# Side-chain swaps in a minibinder against a nucleotidyltransferase domain

The target was a nucleotidyltransferase domain-containing protein from Chloroflexota, possibly a single domain of it. The site combined a helix bearing acidic and hydrophobic side chains, a strand with accessible backbone and aromatic rings, and the loop between them.

Target sequence: MSVRIWKADRQRIQSGLARWLKEIIEPAREVREVWLFGSYARGEEWPGSDVDLLLIVREAEGRFEDRALRYIPLRSDLPLEIFVYTEEEARALSGQPGSLVWIAFREGQCLWRREEDPGSGE

The 69-residue minibinder met this site mainly through helix 1, with support from helix 3.

Starting sequence: PPQKRESYLHELVKLLNFVARKLRRGVSVADVRAAFEAKARRAAGSNPNFTYDAAVDESFEYVRRLVLQ

Every structure here, and every gain, loss or tie, was estimated by computation rather than measured. Each round applied swaps to the parent sequence, meaning the best binder up to that point, and was compared with it.

## 1. R21F and R24D

Binder Arg21 lay against target Pro79 and hydrogen-bonded to the Leu80 backbone, while binder Arg24 touched target Leu74 and bonded to the Leu69 and Ile72 backbone. The predicted effect of the swaps was neutral, and neither was kept. Phe21 rested on target residues Asp77 to Pro79, and Asp24 bonded to the target's Arg75 backbone, so new loop contacts may have offset the lost bonds.

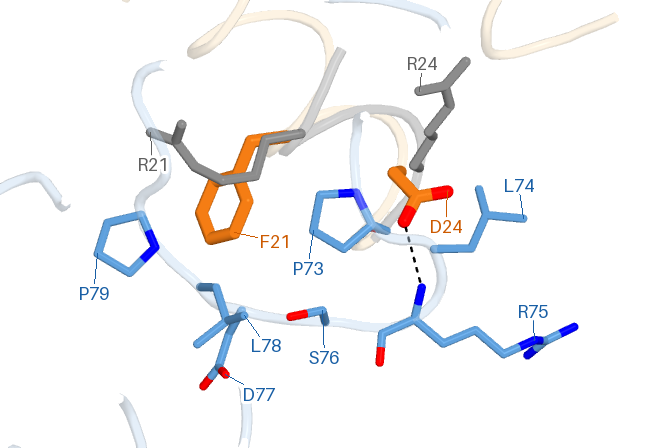
R21F and R24D beside target residues Pro73 to Pro79, with old side chains gray, new ones orange and target residues blue. Dashes in these pictures mark polar contacts in a single prediction; the text counts only contacts that most of the models share.

## 2. H10W and R24V

Binder His10 sat among target Phe64, Phe83 and Leu100 and hydrogen-bonded to Tyr85, while binder Arg24 held the target backbone. This variant ranked level with the parent sequence, which stayed. Trp10 preserved the histidine's contacts and added target Ser99, whereas Val24 retained only target Leu74. A gain may have cancelled a loss, or both swaps mattered little.

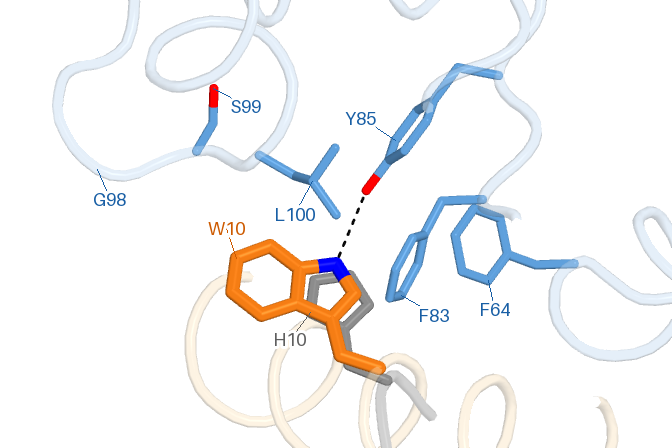
H10W among target Phe64, Phe83, Tyr85, Ser99 and Leu100.

## 3. L9F, V13T and A20K

In helix 1, Leu9 grazed target Phe64 and Glu65, Val13 contacted both along with Phe83, and Ala20 faced target Ile72. The variant ranked far worse and was dropped. It could not be placed reliably on the target. A long, charged lysine may have fitted poorly against Ile72, but the swaps were not separated.

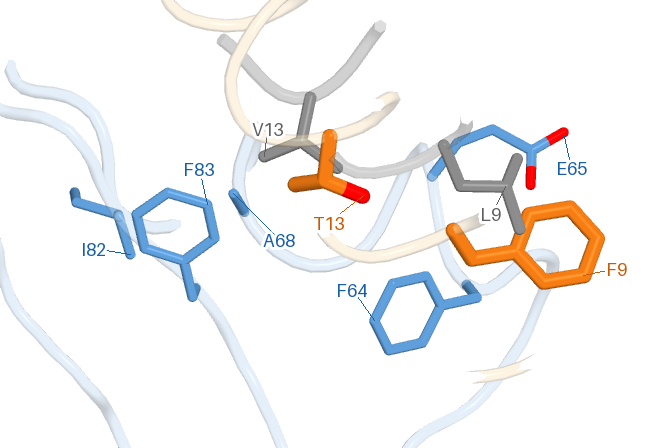
L9F and V13T near target Phe64, Glu65 and Phe83.

## 4. H10N

A smaller polar residue replaced binder His10, which had touched target Phe64, Phe83, Tyr85 and Leu100. The ranking hardly moved, and histidine stayed. Asn10 reached only target Phe83, while binder Ser59 gained a hydrogen bond to target Arg63. The wider contacts of the ring therefore seemed dispensable in this background.

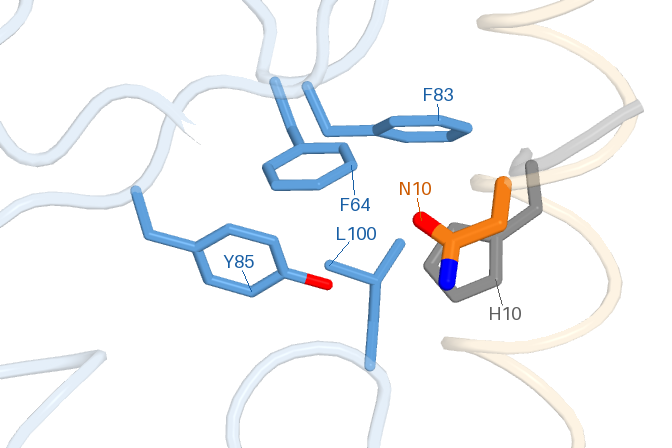
H10N with target Phe64, Phe83, Tyr85 and Leu100.

## 5. V13T, A20V and R24K

These swaps altered binder Val13, beside target Phe64, Glu65 and Phe83, and binder Ala20 and Arg24, which both met target Ile72. Their predicted effect was negative, so they were discarded. Thr13 lost target Phe64, Val20 added target Leu69, and Lys24 kept the backbone bond to Ile72 but not to Leu69. Crowding at position 20 or the missing bond could have contributed.

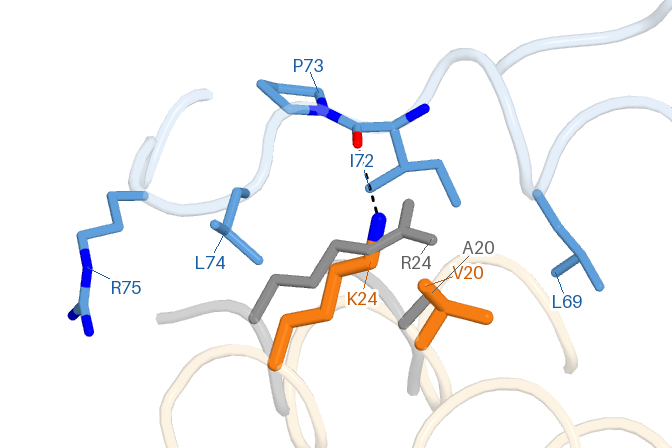
A20V and R24K near target Leu69, Ile72 and Leu74.

## 6. R24L and V63I

Binder Arg24 bonded to the target backbone at Leu69 and Ile72, and Val63 in helix 3 touched the same leucine. The pair ranked about the same as the parent sequence and was not adopted. Leu24 lay against target Ile72 and Leu74, and Ile63 remained on Leu69. Hydrophobic packing plausibly stood in for the arginine's hydrogen bonds.

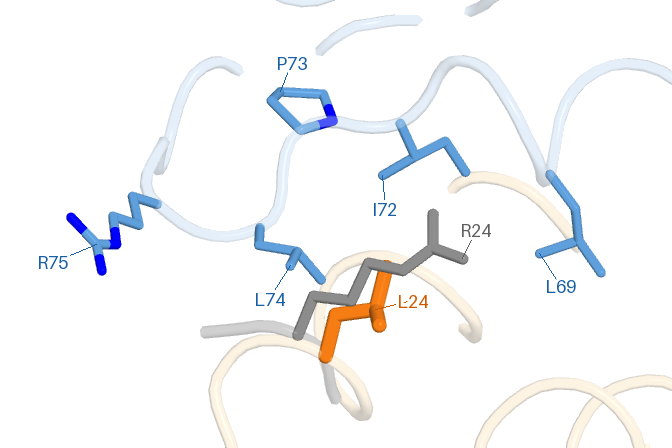
R24L beside target Leu69, Ile72 and Leu74.

## 7. A20L and R21N

Binder Ala20 had contacted target Ile72, and its neighbor Arg21 had engaged target Pro79 and the Leu80 backbone. The predicted effect was strongly negative, and the parent sequence stood. No dependable bound arrangement emerged. As in rounds 3 and 5, position 20 had grown, which suggested limited room there, although shortening residue 21 might also have mattered.

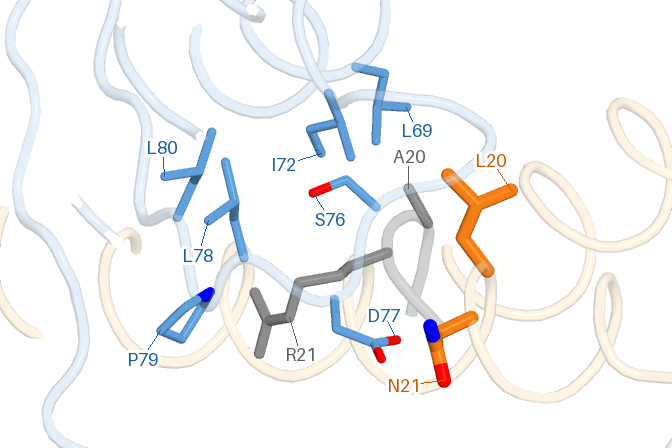
A20L and R21N near target Ile72, Pro79 and Leu80.

## 8. H10W and V13T

Binder His10 and Val13 shared target Phe64 and Phe83 as partners. With both replaced, the design ranked better and became the parent sequence. Trp10 added target Ser99 and kept the Tyr85 bond, Thr13 touched target Glu65 and Phe83, and binder Ser59 bonded to target Arg63. Threonine, with a methyl and a hydroxyl, may suit a spot between a ring and an acid, but neither swap was tested alone.

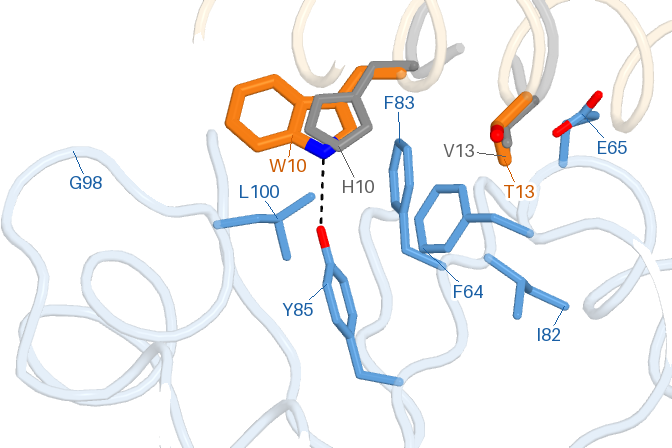
H10W and V13T among target Phe64, Glu65, Phe83 and Tyr85.

## 9. K14Y and L66I

Binder Lys14 lay across target Glu81 and Phe83, whereas binder Leu66 only brushed target Leu69. The swaps had a large negative predicted effect and were rejected. The binder's placement was too uncertain to assign contacts. Losing a flexible, positive side chain beside Glu81 was a plausible cause, though a cost from L66I could not be excluded.

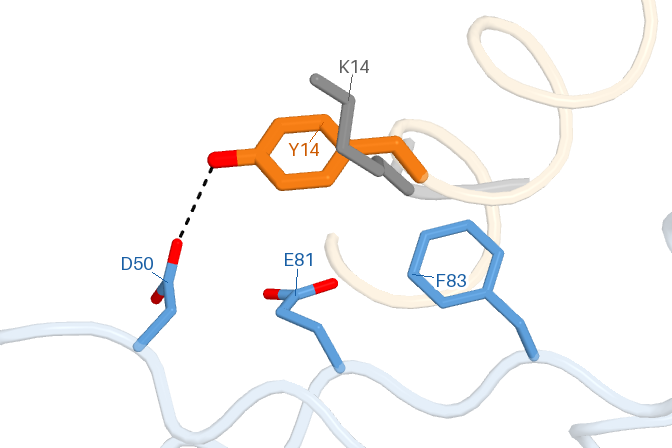
K14Y with target Asp50, Glu81 and Phe83.

## 10. R24Y

This single swap put a ring in place of binder Arg24, the hydrogen-bond donor to the target's Leu69 and Ile72 backbone. It ranked worse, and arginine was retained. Tyr24 leaned on target Ile72 and Leu74 without those bonds, and binder Trp10 lost target Phe64. Since leucine and valine had been tolerated without the bonds, the ring's bulk may have shifted the helix.

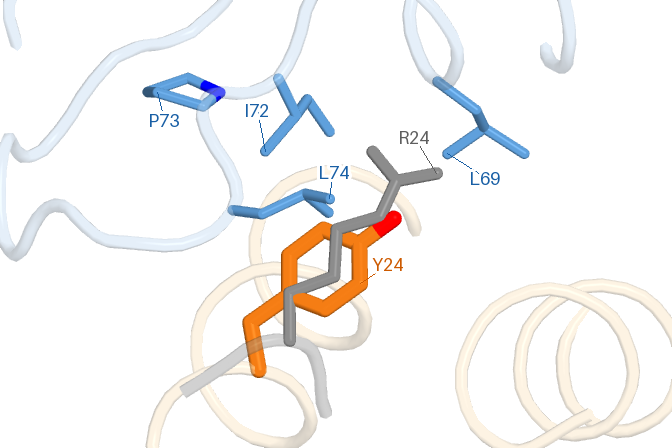
R24Y near target Leu69, Ile72, Pro73 and Leu74.

## 11. R24A and Y62Q

Binder Arg24, bonded to the target backbone, was exchanged together with Tyr62, which rested on target Asp66. The result ranked below the parent sequence and was set aside. Ala24 touched only target Leu74, while Gln62 hydrogen-bonded to target Arg63 and Asp66. Binder Trp10 and Thr13 lost target Phe64 and Glu65, respectively, so helix 1 may have been less well seated.

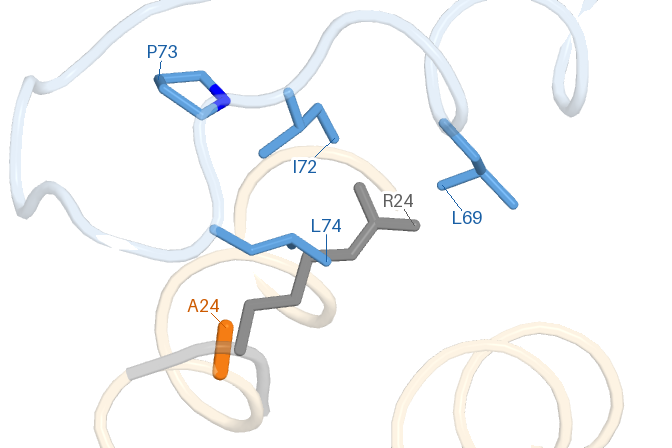
R24A beside target Leu69, Ile72, Pro73 and Leu74.

## 12. Y62R

Binder Tyr62, lying against target Asp66, was this time changed alone. The design ranked far better, and the swap was carried forward. Arg62 formed salt bridges with target Glu65 and Asp66, and binder Leu66 settled onto target Leu69. Arginine's long reach and broad, positive tip probably suited the adjacent acids, enough to outweigh the like charge of target Arg63, which it also touched.

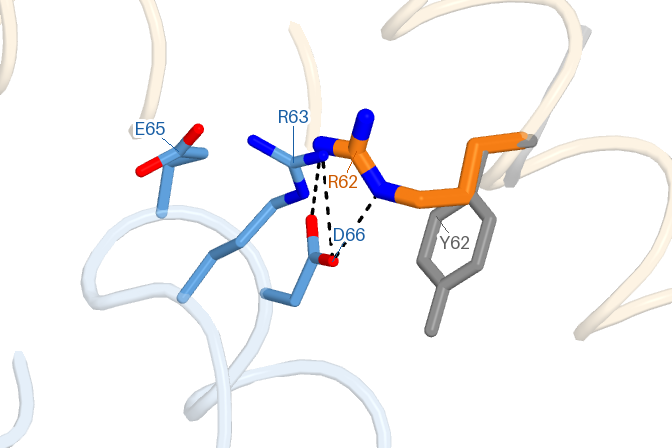
Y62R with target Arg63, Glu65 and Asp66.

## 13. L9W, T13I and N17V

In the parent sequence, Leu9 touched target Phe64, and Thr13 touched target Glu65 and Phe83. Binder Asn17 contacted target Ile72 and Glu81 and hydrogen-bonded to the Ile82 backbone. The predicted effect was negative, and none of the swaps was kept. Trp9 and Ile13 each broadened their contacts, but Val17 retained only target Ile72. Valine's side chain cannot hydrogen-bond, so losing the link to the strand was a likely cost.

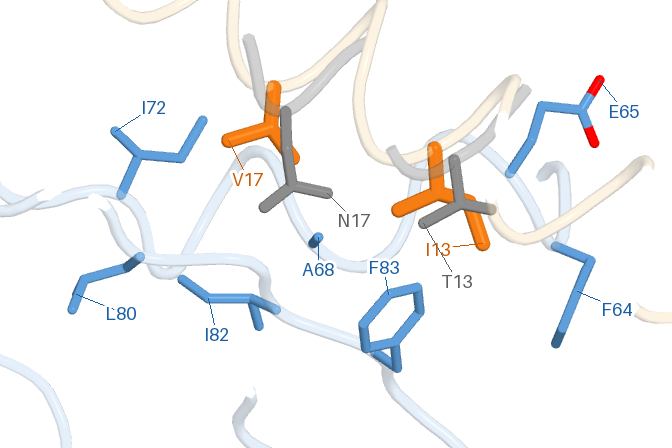
T13I and N17V near target Phe64, Ile72, Ile82 and Phe83.

## 14. N17M, R21W and S59Y

Binder Asn17 and Arg21 bonded to the target strand's backbone at Ile82 and Leu80, while binder Ser59 scarcely reached target Glu65. This combination ranked far worse and was abandoned. Met17 spread over target Ala68, Ile72, Glu81 and Ile82, Trp21 turned to target Ile72, Ser76 and Asp77, and Tyr59 grazed target Arg63. Both strand bonds disappeared, as did binder Arg24's bond to Ile72, and the added packing apparently could not compensate.

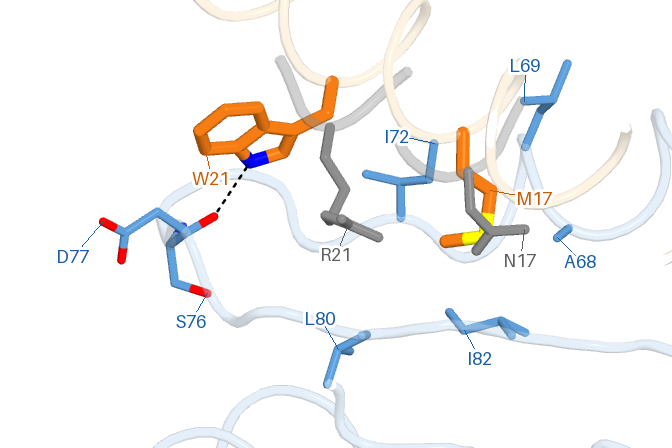
N17M and R21W among target Ile72, Ser76, Asp77, Leu80 and Ile82.

## 15. F18M

Binder Phe18 belonged to helix 1 but had no lasting contact with the target. Its replacement left the ranking essentially unchanged and was not retained. Met18 also stayed out of the interface, which probably explained the tie.

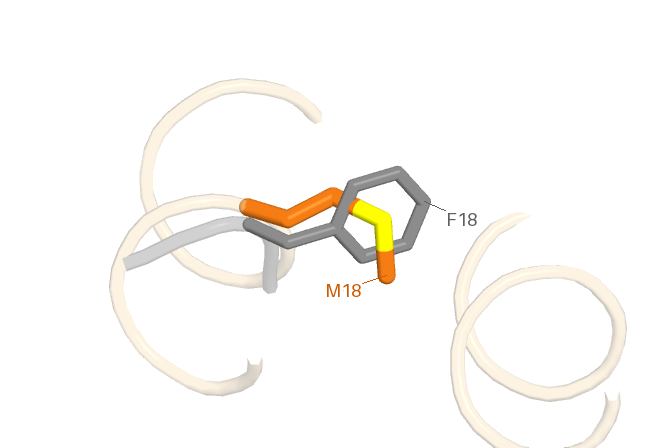
F18M, with no target residue close enough to be drawn.

## 16. R25A and L66A

Binder Arg25 rested on target Ser76 and Asp77, and binder Leu66 on target Leu69. Trimming both had a neutral predicted effect, leaving the parent sequence in place. Ala25 made no persistent contact and Ala66 only skimmed Leu69, suggesting that the original contacts contributed little.

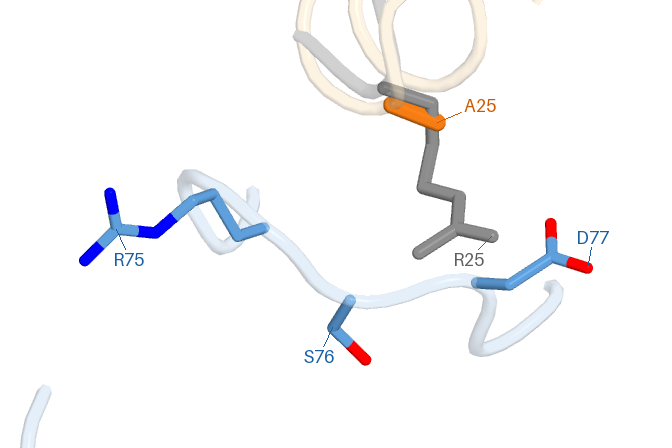
R25A beside target Arg75, Ser76 and Asp77.

## 17. P1S

Pro1, at the binder's amino terminus, had no stable partner on the target. The serine variant tied with the parent sequence and was not taken forward. Ser1 found no partner either, as expected for a residue outside the interface.

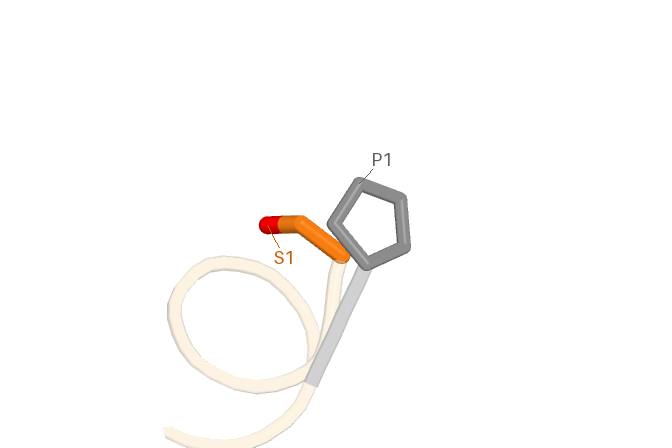
P1S, with no target residue within drawing range.

## 18. P1S, P2R and W10H

Binder Pro1 and Pro2 made no regular target contact, while Trp10 touched target Phe83, Ser99 and Leu100 and bonded to Tyr85. The predicted effect was positive, and all three swaps were kept. The restored His10 regained target Phe64 and held the Tyr85 bond, and binder Arg24 gained a backbone-to-backbone bond with target Arg75. Ser1 and Arg2 remained unengaged. P1S alone had been neutral, so histidine's fit or an indirect effect of P2R seemed more likely to be responsible.

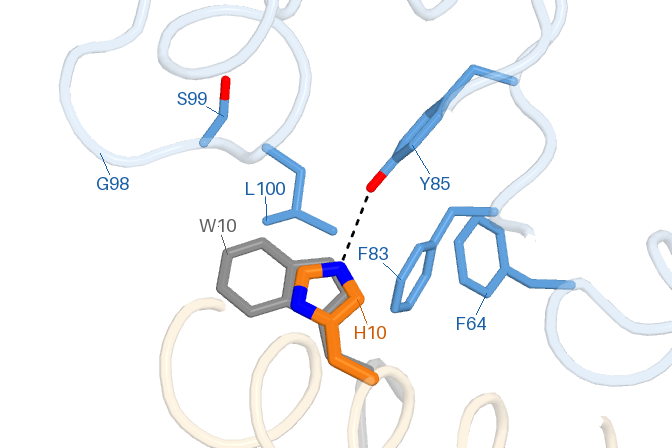
W10H among target Phe64, Phe83, Tyr85 and Leu100.

## Final design and target preferences

The design from round 18 was the best overall. It ranked far better than the start, had a confident predicted interface, and differed by P1S, P2R, V13T and Y62R.

Final sequence: SRQKRESYLHELTKLLNFVARKLRRGVSVADVRAAFEAKARRAAGSNPNFTYDAAVDESFERVRRLVLQ

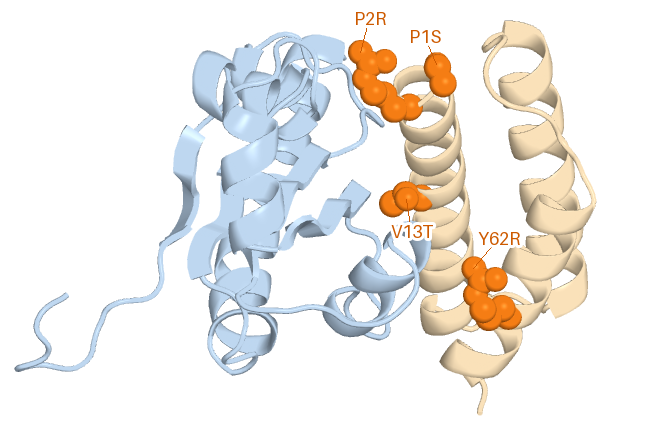
The final complex, with the target pale blue, the binder pale orange and side chains that differ from the start as orange spheres.

The predictions most clearly favored arginine at binder position 62, paired with target Glu65 and Asp66. Along helix 1, the best design placed histidine at 10 and threonine at 13 against the target's aromatic patch, and lysine at 14 beside target Glu81. It also used asparagine at 17 and arginine at 21 and 24 to hydrogen-bond to the target backbone. Most of these helix 1 preferences rested on combined swaps and were less certain, and positions 10, 21 and 24 each tolerated some alternatives.

The predictions disfavored tyrosine at binder position 24, along with variants that enlarged Ala20, put tyrosine at 14 or made position 17 hydrophobic. Positions 18, 25 and 66 appeared less demanding. Overall, the modelled interface favored matched charges and backbone hydrogen bonds over added hydrophobic bulk.